Mutations in a nanobody against a PadR domain protein

The target is a transcription regulator PadR N-terminal domain-containing protein from Bacillota.

Target sequence: MAEKSSLSGNNIMLLLQLLSEKDMYGYEIMETLRERSENVFELKAGTLYPLLHSMELKKLLASYEQEAEGKKRKYYQITEEGRKQLATKKREWNEYSKAVTQIIGGTCYGTA

Starting nanobody (VHH) binder, numbered sequentially: QVQLVESGGGVVQPGRSLRLSCAASGFTFSYHNMGWYRQAPGKQRELVASIGYTGSYTNYADSVKGRFTISRDNSKNTMYLQMNSLKPEDTAVYYCATRVIEGGTAKQYWGQGTQVTVSS

A model of the two together, with the target as the first chain:
């Protein structure tokens, strides 16, 4: 499992990426992140929901209620500002990853 | 004003194909996830397929997987639904849809719909 301190700064990028694909509610985000990363990234409810709230306050996300599986759920939708930040964060990550690879001499999975 | 206009519906025999188009205006199409929905007579409207704003992620209802393909061309502000191997059960009005943020709230928009009828 990834260490919180070294990879937590990329949590916003990962959440924005998932929400760029479709709107999701909190539990769906947690499960999708775990499944897509093969358990490398895990955000528990106590960490995820404050982060989602913070992202709403920064206007990176909007939310709405919708029924799913017979229950009302709070869904999150990426905003225009969220899309801009995602593009910037991905660009910065690609530059960082390329620099690291040039030093350590390897190829990471999913290199662009 | 947000406008979604579906086209390409028609009457076809089982096993044939149709391609639906959804022309979008009044919002930044390339920033919005989109979906195709359908509603058969006497039934609830259901999601058929959805696509992320870049076009790289798609999702399908089980009943259409392998037969339908959703796509988009952001340069033309158009979403598509390629419907192959059509069955009588696919008969419905098909709608394109999106949610657009207005005043901090995501509002659902629908097109007028296009009729698809699959019958011998």
């Amino acid at each position: 499992m990834a260490e919180k301190s070294s990879l937590s700064g990329n949590n916003i990028m990962l959440l924005l990426q998932l929400l760029s694909e479709k709107d999701m509610y909190g539990y769906e985000i947690m499960e999708t992140l775990r499944e897509r990363s093969e358990n490398v990234f895990e955000l528990k409810a106590g960490t995820l929901y404050p982060l989602l709230h913070s992202m709403e306050l920064k206007k990176l996300l909007a939310s709405y209620e919708q029924e799913a599986e017979g229950k009302k759920r709070k869904y999150y939708q990426i905003t225009e500002e969220g899309r801009k930040q995602l593009a910037t964060k991905k660009r910065e990550w690609n530059e960082y990853s390329k620099a690291v690879t040039q030093i350590i001499g390897g190829t990471c999975y999913g290199t662009a | 004003q947000v406008q979604l206009v579906e086209s390409g519906g028609g009457v076809v025999q089982p096993g044939r194909s149709l391609r639906l188009s959804c022309a979008a205006s009044g919002f930044t199409f390339s920033y919005h996830n989109m979906g195709w929905y359908r509603q058969a007579p006497g039934k609830q409207r259901e999601l058929v397929a959805s696509i992320g704003y870049t076009g790289s992620y798609t999702n399908y209802a089980d009943s259409v997987k392998g037969r339908f393909t959703i796509s988009r061309d952001n340069s033309k502000n158009t979403m598509y639904l390629q419907m192959n191997s059509l069955k009588p059960e696919d008969t419905a009005v098909y709608y394109c849809a999106t949610r657009v943020i207005e005043g901090g709230t995501a509002k659902q928009y629908w097109g007028q719909g296009t009729q698809v009828t699959v019958s011998s």

All structures and binding outcomes here are predictions, with no experimental measurements behind them.

Round 1. For this binder, Tyr31Gly + Asn33Ala is predicted to hinder binding greatly. In the baseline, CDR1 residue Tyr31 rests against target Glu80 and Arg83 and hydrogen-bonds to Arg83 through its backbone, while binder Asn33 only grazes target Leu19 to Asp23. The variant cannot be placed reliably; lost aromatic packing is a possible cause.

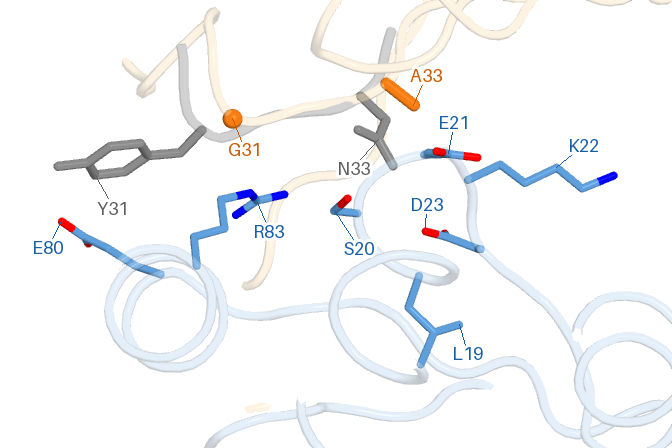
Tyr31Gly + Asn33Ala near target Asp23, Glu80 and Arg83, with old side chains gray, new ones orange and target residues blue. These views use one predicted model apiece and draw its polar contacts as dashes; only those that persist from model to model count as bonds in the text.

Round 2. With Tyr31Phe + Tyr53Phe, predicted binding moves downward. Baseline Tyr53, in CDR2, lies against the target's helical Ser20 and Arg83. Both rings remain, suggesting that at least one hydroxyl is useful, although the starting contacts do not show why and no dependable complex emerges.

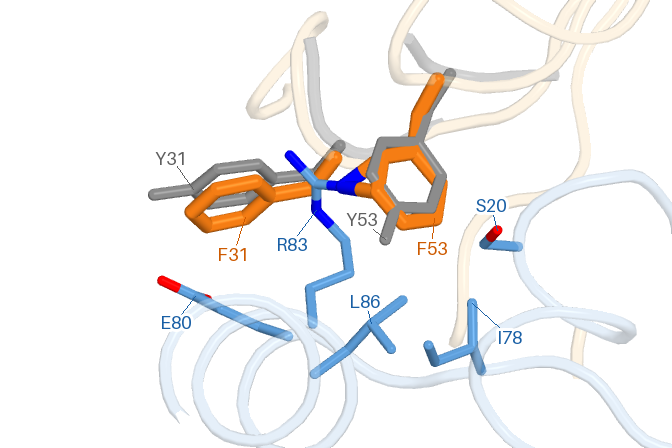
Tyr31Phe + Tyr53Phe near target Ser20, Glu80 and Arg83.

Round 3. The binder with Tyr31Lys + Ile101Ser is a much weaker predicted hit than the baseline. In CDR3, Ile101 covers target Ala62, Gln77 and Thr79. Serine offers less nonpolar surface, and lysine may repel target Arg83, but the variant's placement is too uncertain to confirm either effect.

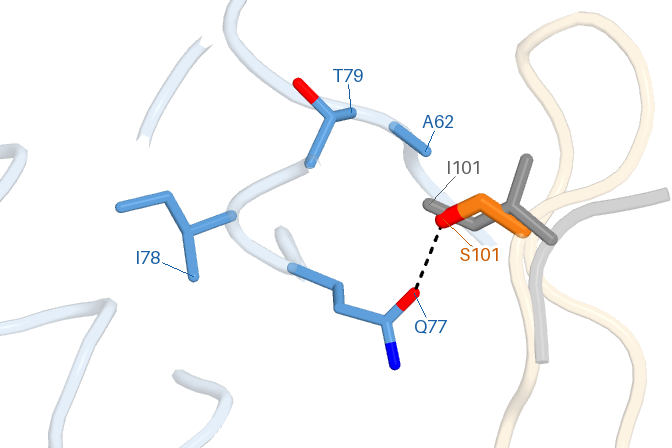
Ile101Ser near target Ala62, Gln77 and Thr79.

Round 4. For Tyr53His + Tyr57Lys, the predicted call is reduced binding. Binder Tyr57, also in CDR2, leans on target Glu21, and binder Tyr53 on target Ser20 and Arg83. Lysine could in principle pair with the glutamate, but no convincing arrangement appears.

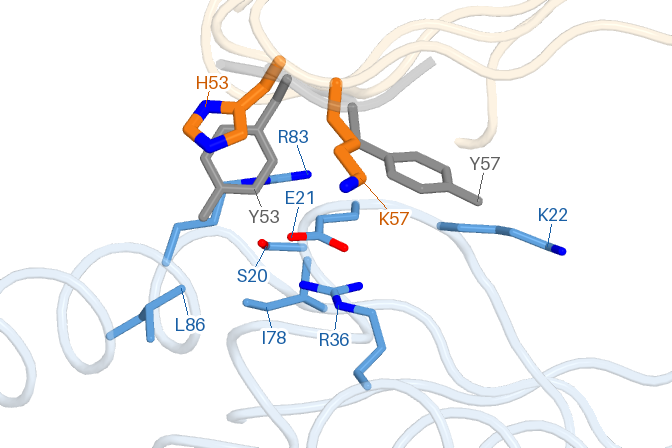
Tyr53His + Tyr57Lys near target Ser20, Glu21 and Arg83.

Round 5. Asn33Asp + Arg99Tyr is expected to hinder binding severely. In CDR3, Arg99 meets the target's strands, lying against Tyr64 and hydrogen-bonding to Gln66 by its side chain and Gln77 by its backbone. The variant has no clear placement. Tyrosine may fit that site poorly, or aspartate may be repelled by target Glu21 and Asp23.

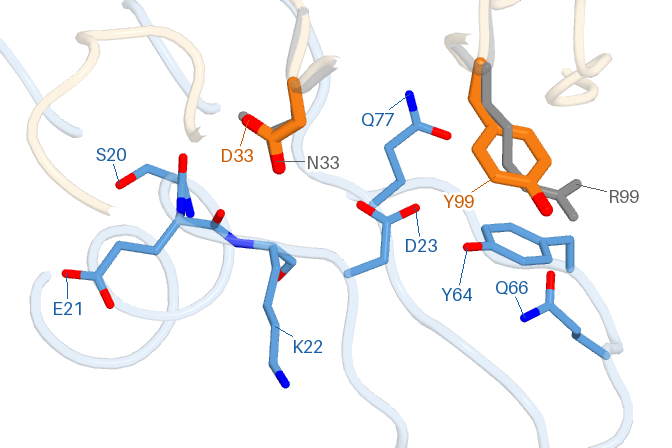
Asn33Asp + Arg99Tyr overlaid on the earlier pose, near target Asp23, Tyr64 and Gln66.

Round 6. With Asn33Thr + Arg99His, predicted binding moves sharply upward, and this variant becomes the baseline. Where asparagine made only glancing contact, binder Thr33 sits against target loop residue Asp23 and hydrogen-bonds to its backbone and side chain. Binder His99 keeps the contacts with target Tyr64 and Gln77, while framework Tyr37 takes over the bond to target Gln66. Binder Tyr53 leaves target Arg83 and bonds to the backbone of target Leu19 and Glu21; binder Tyr31 loses its contact with target Glu80 and its bond to Arg83. The pair appears to settle the nanobody against the loop, though neither mutation can be credited alone.

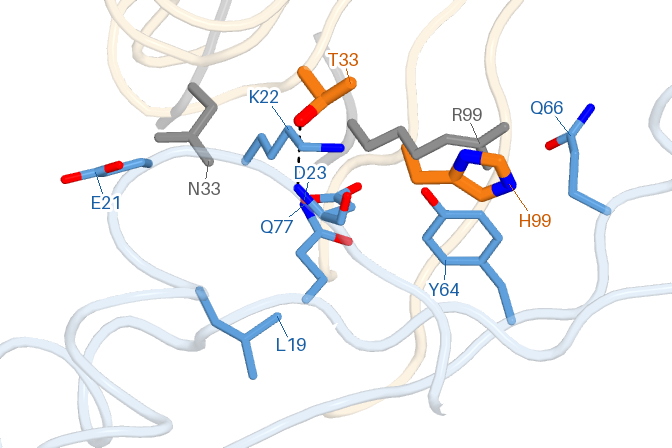
Asn33Thr + Arg99His near target Asp23, Tyr64, Gln66 and Gln77.

Round 7. The binder with Ser56Leu + His99Arg is a far weaker predicted hit than the baseline. Ser56, in CDR2, has no persistent target contact, whereas binder His99 engages target Tyr64 and Gln77. No reliable complex results. Arginine, accommodated at the start, may suit the rearranged interface poorly, but leucine could also contribute.

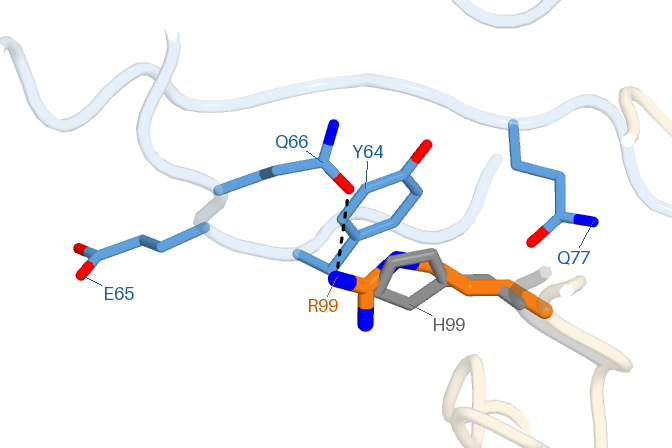
His99Arg near target Tyr64, Gln66 and Gln77.

Round 8. For Tyr53Lys + His99Phe, the predicted call is greatly reduced binding. Baseline Tyr53 now touches target Ser20, Glu21, Lys22 and Ile78, with hydrogen bonds to Leu19, Glu21 and Asp23. The variant's position is unresolved. The new lysine may be unwelcome beside target Lys22, and phenylalanine lacks histidine's polar ring nitrogens.

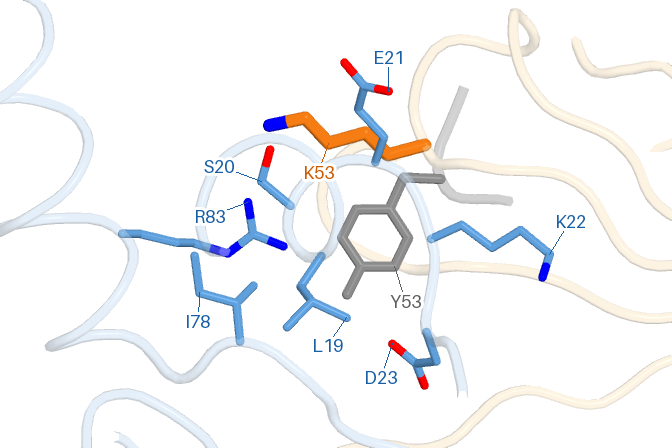
Tyr53Lys near target Leu19 to Asp23 and Ile78.

Round 9. Gly52Lys + Tyr57Trp is predicted to hinder binding greatly. Gly52, in CDR2, skims target Glu21 and Lys22, while binder Tyr57 lies against target Glu21, Lys22 and Arg36 and hydrogen-bonds to Glu21 and Arg36. With no trustworthy pose, crowding and loss of the tyrosine hydroxyl remain conjectures.

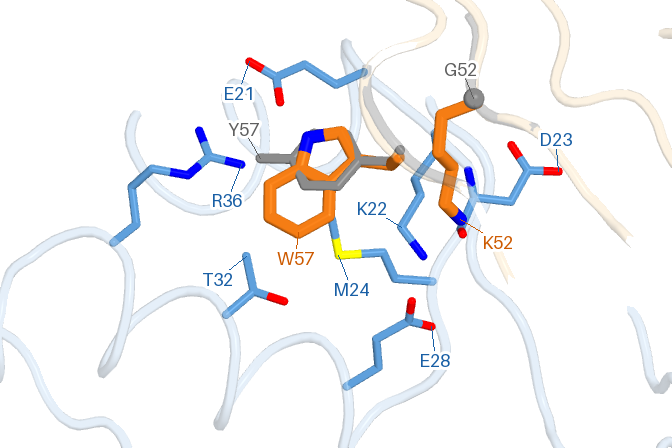
Gly52Lys + Tyr57Trp overlaid on the earlier pose, near target Glu21, Lys22 and Arg36.

Round 10. With Tyr31Gly + His99Arg, predicted binding moves steeply downward. The mutations remove the rings resting on target Arg83 and Tyr64, and the variant finds no definite pose. This echoes round 7, but again the return to arginine is not tested alone.

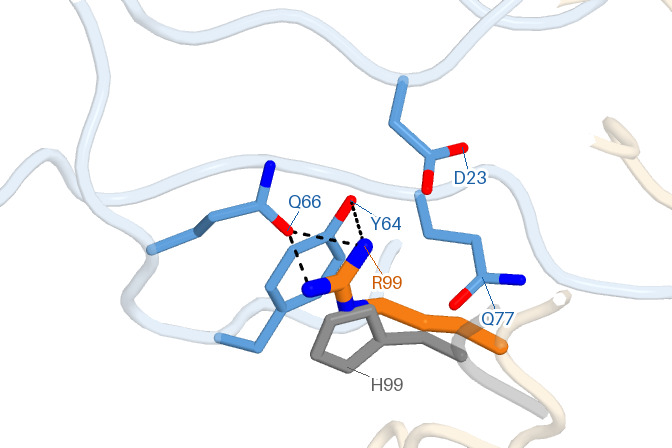
His99Arg near target Asp23, Tyr64, Gln66 and Gln77.

Round 11. The binder with Tyr53Trp + His99Tyr is a much weaker predicted hit than the baseline. Larger rings replace those beside target Leu19 to Asp23 and target Tyr64. Either site may be overfilled, although the modelled complex is too uncertain to show it.

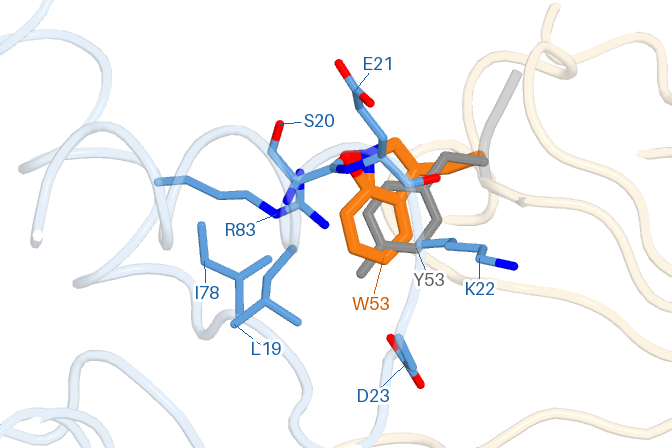
Tyr53Trp near target Leu19 to Asp23 and Ile78.

Round 12. For Tyr31Gly + His99Trp, the predicted call is greatly reduced binding. Binder Gly31 exchanges packing against target Arg83 for a backbone hydrogen bond to it. Binder Trp99 retains the contacts with target Tyr64 and Gln77 and adds a hydrogen bond to Gln66. These contacts do not explain so large a decline.

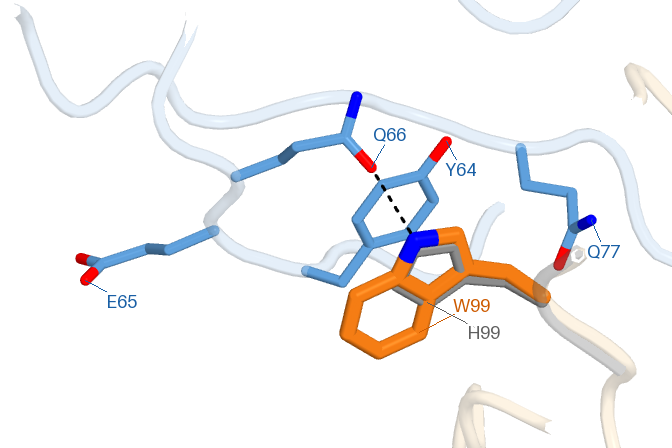
His99Trp near target Tyr64, Gln66 and Gln77.

Round 13. Tyr53Ala + Ala106Pro is predicted to help binding greatly, and both mutations enter the baseline. Binder Ala53 gives up the tyrosine's side-chain contacts but keeps the backbone-to-backbone bond with target Glu21. In CDR3, Ala106 touched only target Tyr64; proline extends along the strand over Ala62, Ser63 and Tyr64. Binder Tyr31 regains its backbone bond to target Arg83, binder Tyr57 reaches target Thr32, and binder Asn59 hydrogen-bonds to target Lys22. Proline may stiffen CDR3 and alanine may let CDR2 settle, but their contributions are not separated.

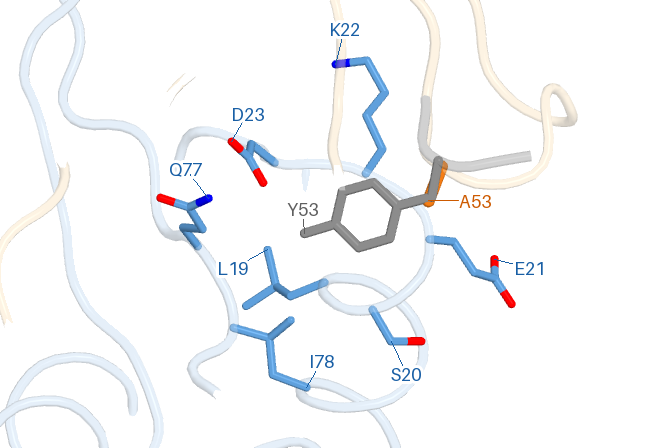
Tyr53Ala near target Ser20, Glu21, Lys22 and Asp23.

Round 14. With Tyr31Arg + Thr54Ser, predicted binding stays about level, and the baseline is retained. Binder Arg31 keeps the contacts with target Arg83 and forms a salt bridge with Glu80. Binder Ser54 hydrogen-bonds to target Glu21, which threonine only brushed, and further contacts form with target Leu18, Lys22 and Gln66. Positive charge close to target Arg83 may offset these gains.

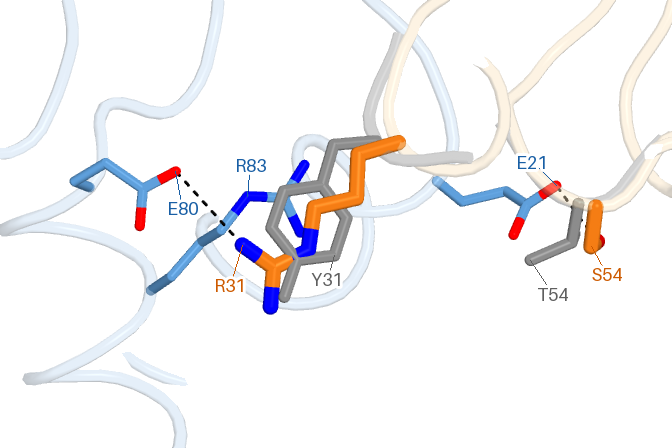
Tyr31Arg + Thr54Ser near target Glu21, Glu80 and Arg83.

Round 15. The binder with Gly52Leu + Pro106His is a far weaker predicted hit than the baseline. Its placement is uncertain. Leucine may crowd target Glu21 and Lys22, which glycine just reaches, while histidine may forfeit proline's compact fit against target Ala62 to Tyr64.

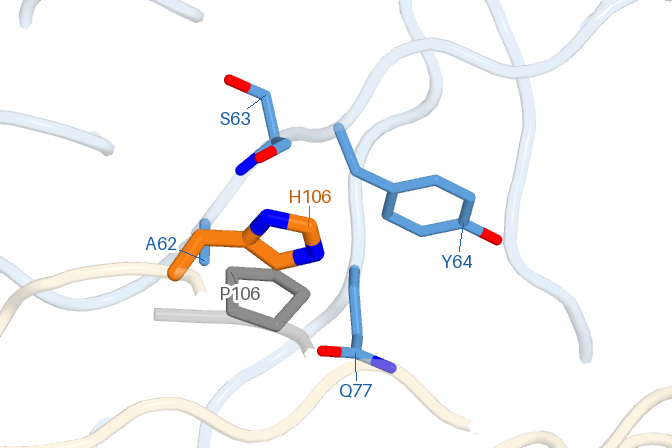
Pro106His near target Ala62, Ser63 and Tyr64.

Round 16. For Gly52Glu + His99Phe, the predicted call is sharply reduced binding. No dependable pose is found. Glutamate would bring bulk and like charge near target Glu21, and phenylalanine may substitute poorly for the smaller, polar histidine against target Tyr64.

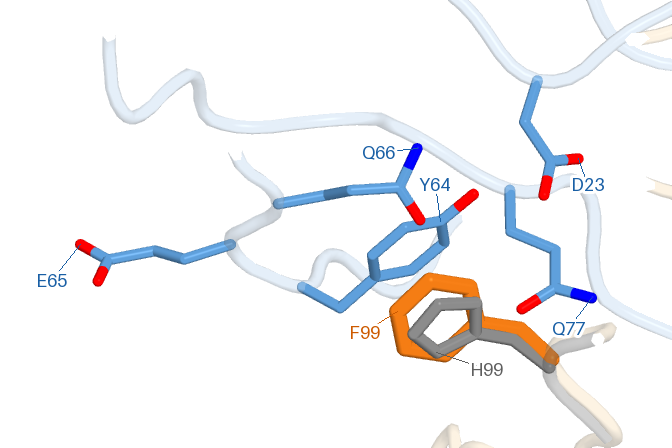
His99Phe overlaid on the earlier pose, near target Tyr64, Gln66 and Gln77.

Round 17. Tyr31Asn + Ile101Thr is expected to hinder binding. Binder Asn31 preserves both packing and the backbone bond with target Arg83. Binder Thr101 hydrogen-bonds to target Gln77 but loses isoleucine's packing across Ala62, Gln77 and Thr79. The polar bond may be a poor exchange for nonpolar coverage, although loss of the tyrosine could also matter.

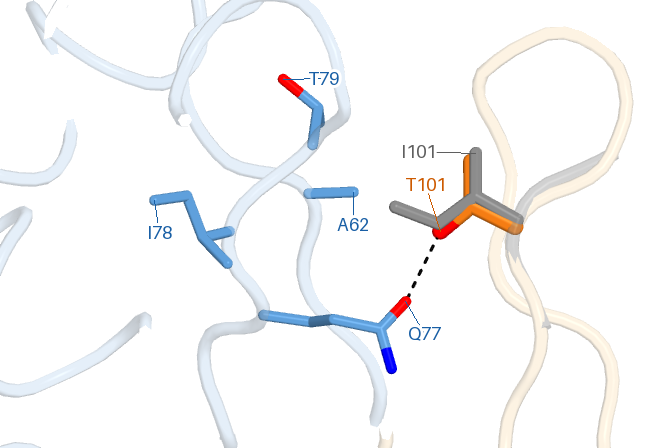
Ile101Thr near target Ala62, Gln77 and Thr79.

Round 18. With Gly52Glu + Ala53Leu, predicted binding moves steeply downward. Binder Glu52 presses against target Lys22, and binder Leu53 touches target Glu21 and Lys22 but lacks alanine's backbone bond. Binder Thr33 loses its packing on target Asp23 and its bond to that residue's backbone, and binder Tyr57 no longer rests on target Glu21. Although binder His99 gains a bond to target Gln66, the added bulk seems to disturb the fit around the target loop.

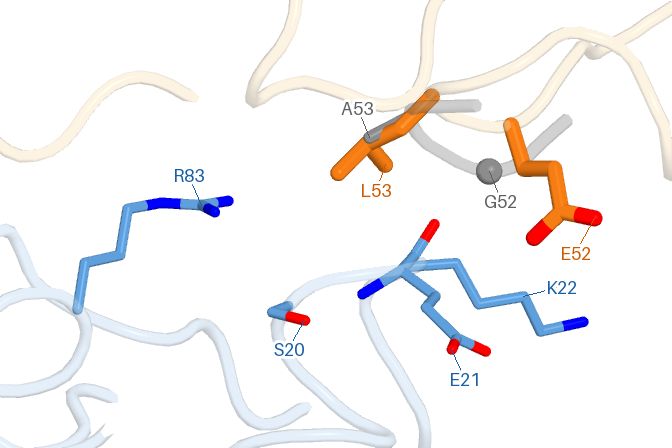
Gly52Glu + Ala53Leu near target Ser20, Glu21 and Lys22.

The best design overall carries Asn33Thr + Tyr53Ala + Arg99His + Ala106Pro and is predicted to bind far better than the starting nanobody, with a confidently modelled interface.

Final sequence: QVQLVESGGGVVQPGRSLRLSCAASGFTFSYHTMGWYRQAPGKQRELVASIGATGSYTNYADSVKGRFTISRDNSKNTMYLQMNSLKPEDTAVYYCATHVIEGGTPKQYWGQGTQVTVSS

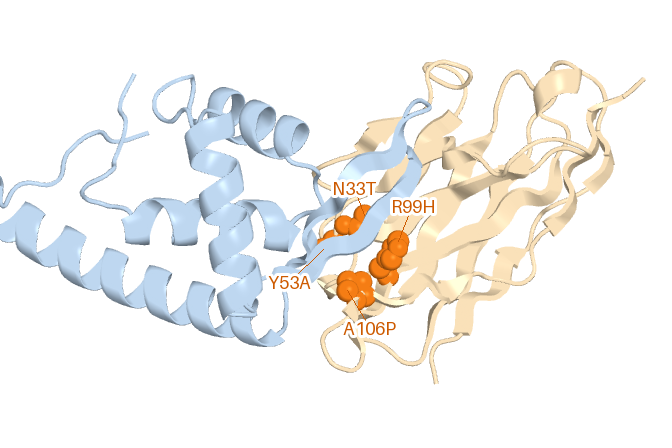
The final complex, with the target pale blue, the binder pale orange and side chains that differ from the start as orange spheres.

Around target Glu21 to Asp23, the predictions favor small binder residues and hydrogen bonds to the backbone: Thr33 at target Asp23, Ala53 at target Glu21, and Gly52 alongside. Binder Tyr57 supplies a polar aromatic side chain that bonds to target Glu21 and Arg36 and covers Lys22, Met24 and Thr32, while binder Asn59 bonds to target Lys22.

Along the target's strands, they favor compact His99 against target Tyr64, nonpolar Ile101 over target Ala62, Gln77 and Thr79, and Pro106 along target Ala62 to Tyr64, with framework Tyr37 bonding to target Gln66. Binder position 31 appears to prefer a substantial side chain against target Arg83, either tyrosine or, together with Thr54Ser, arginine.

The predictions disfavor variants with bulk at binder position 52, glycine at 31, lysine or tryptophan at 57, small polar residues at 101, or arginine or larger rings in place of His99. Because every mutation is tested in a pair, these preferences for individual positions remain inferences.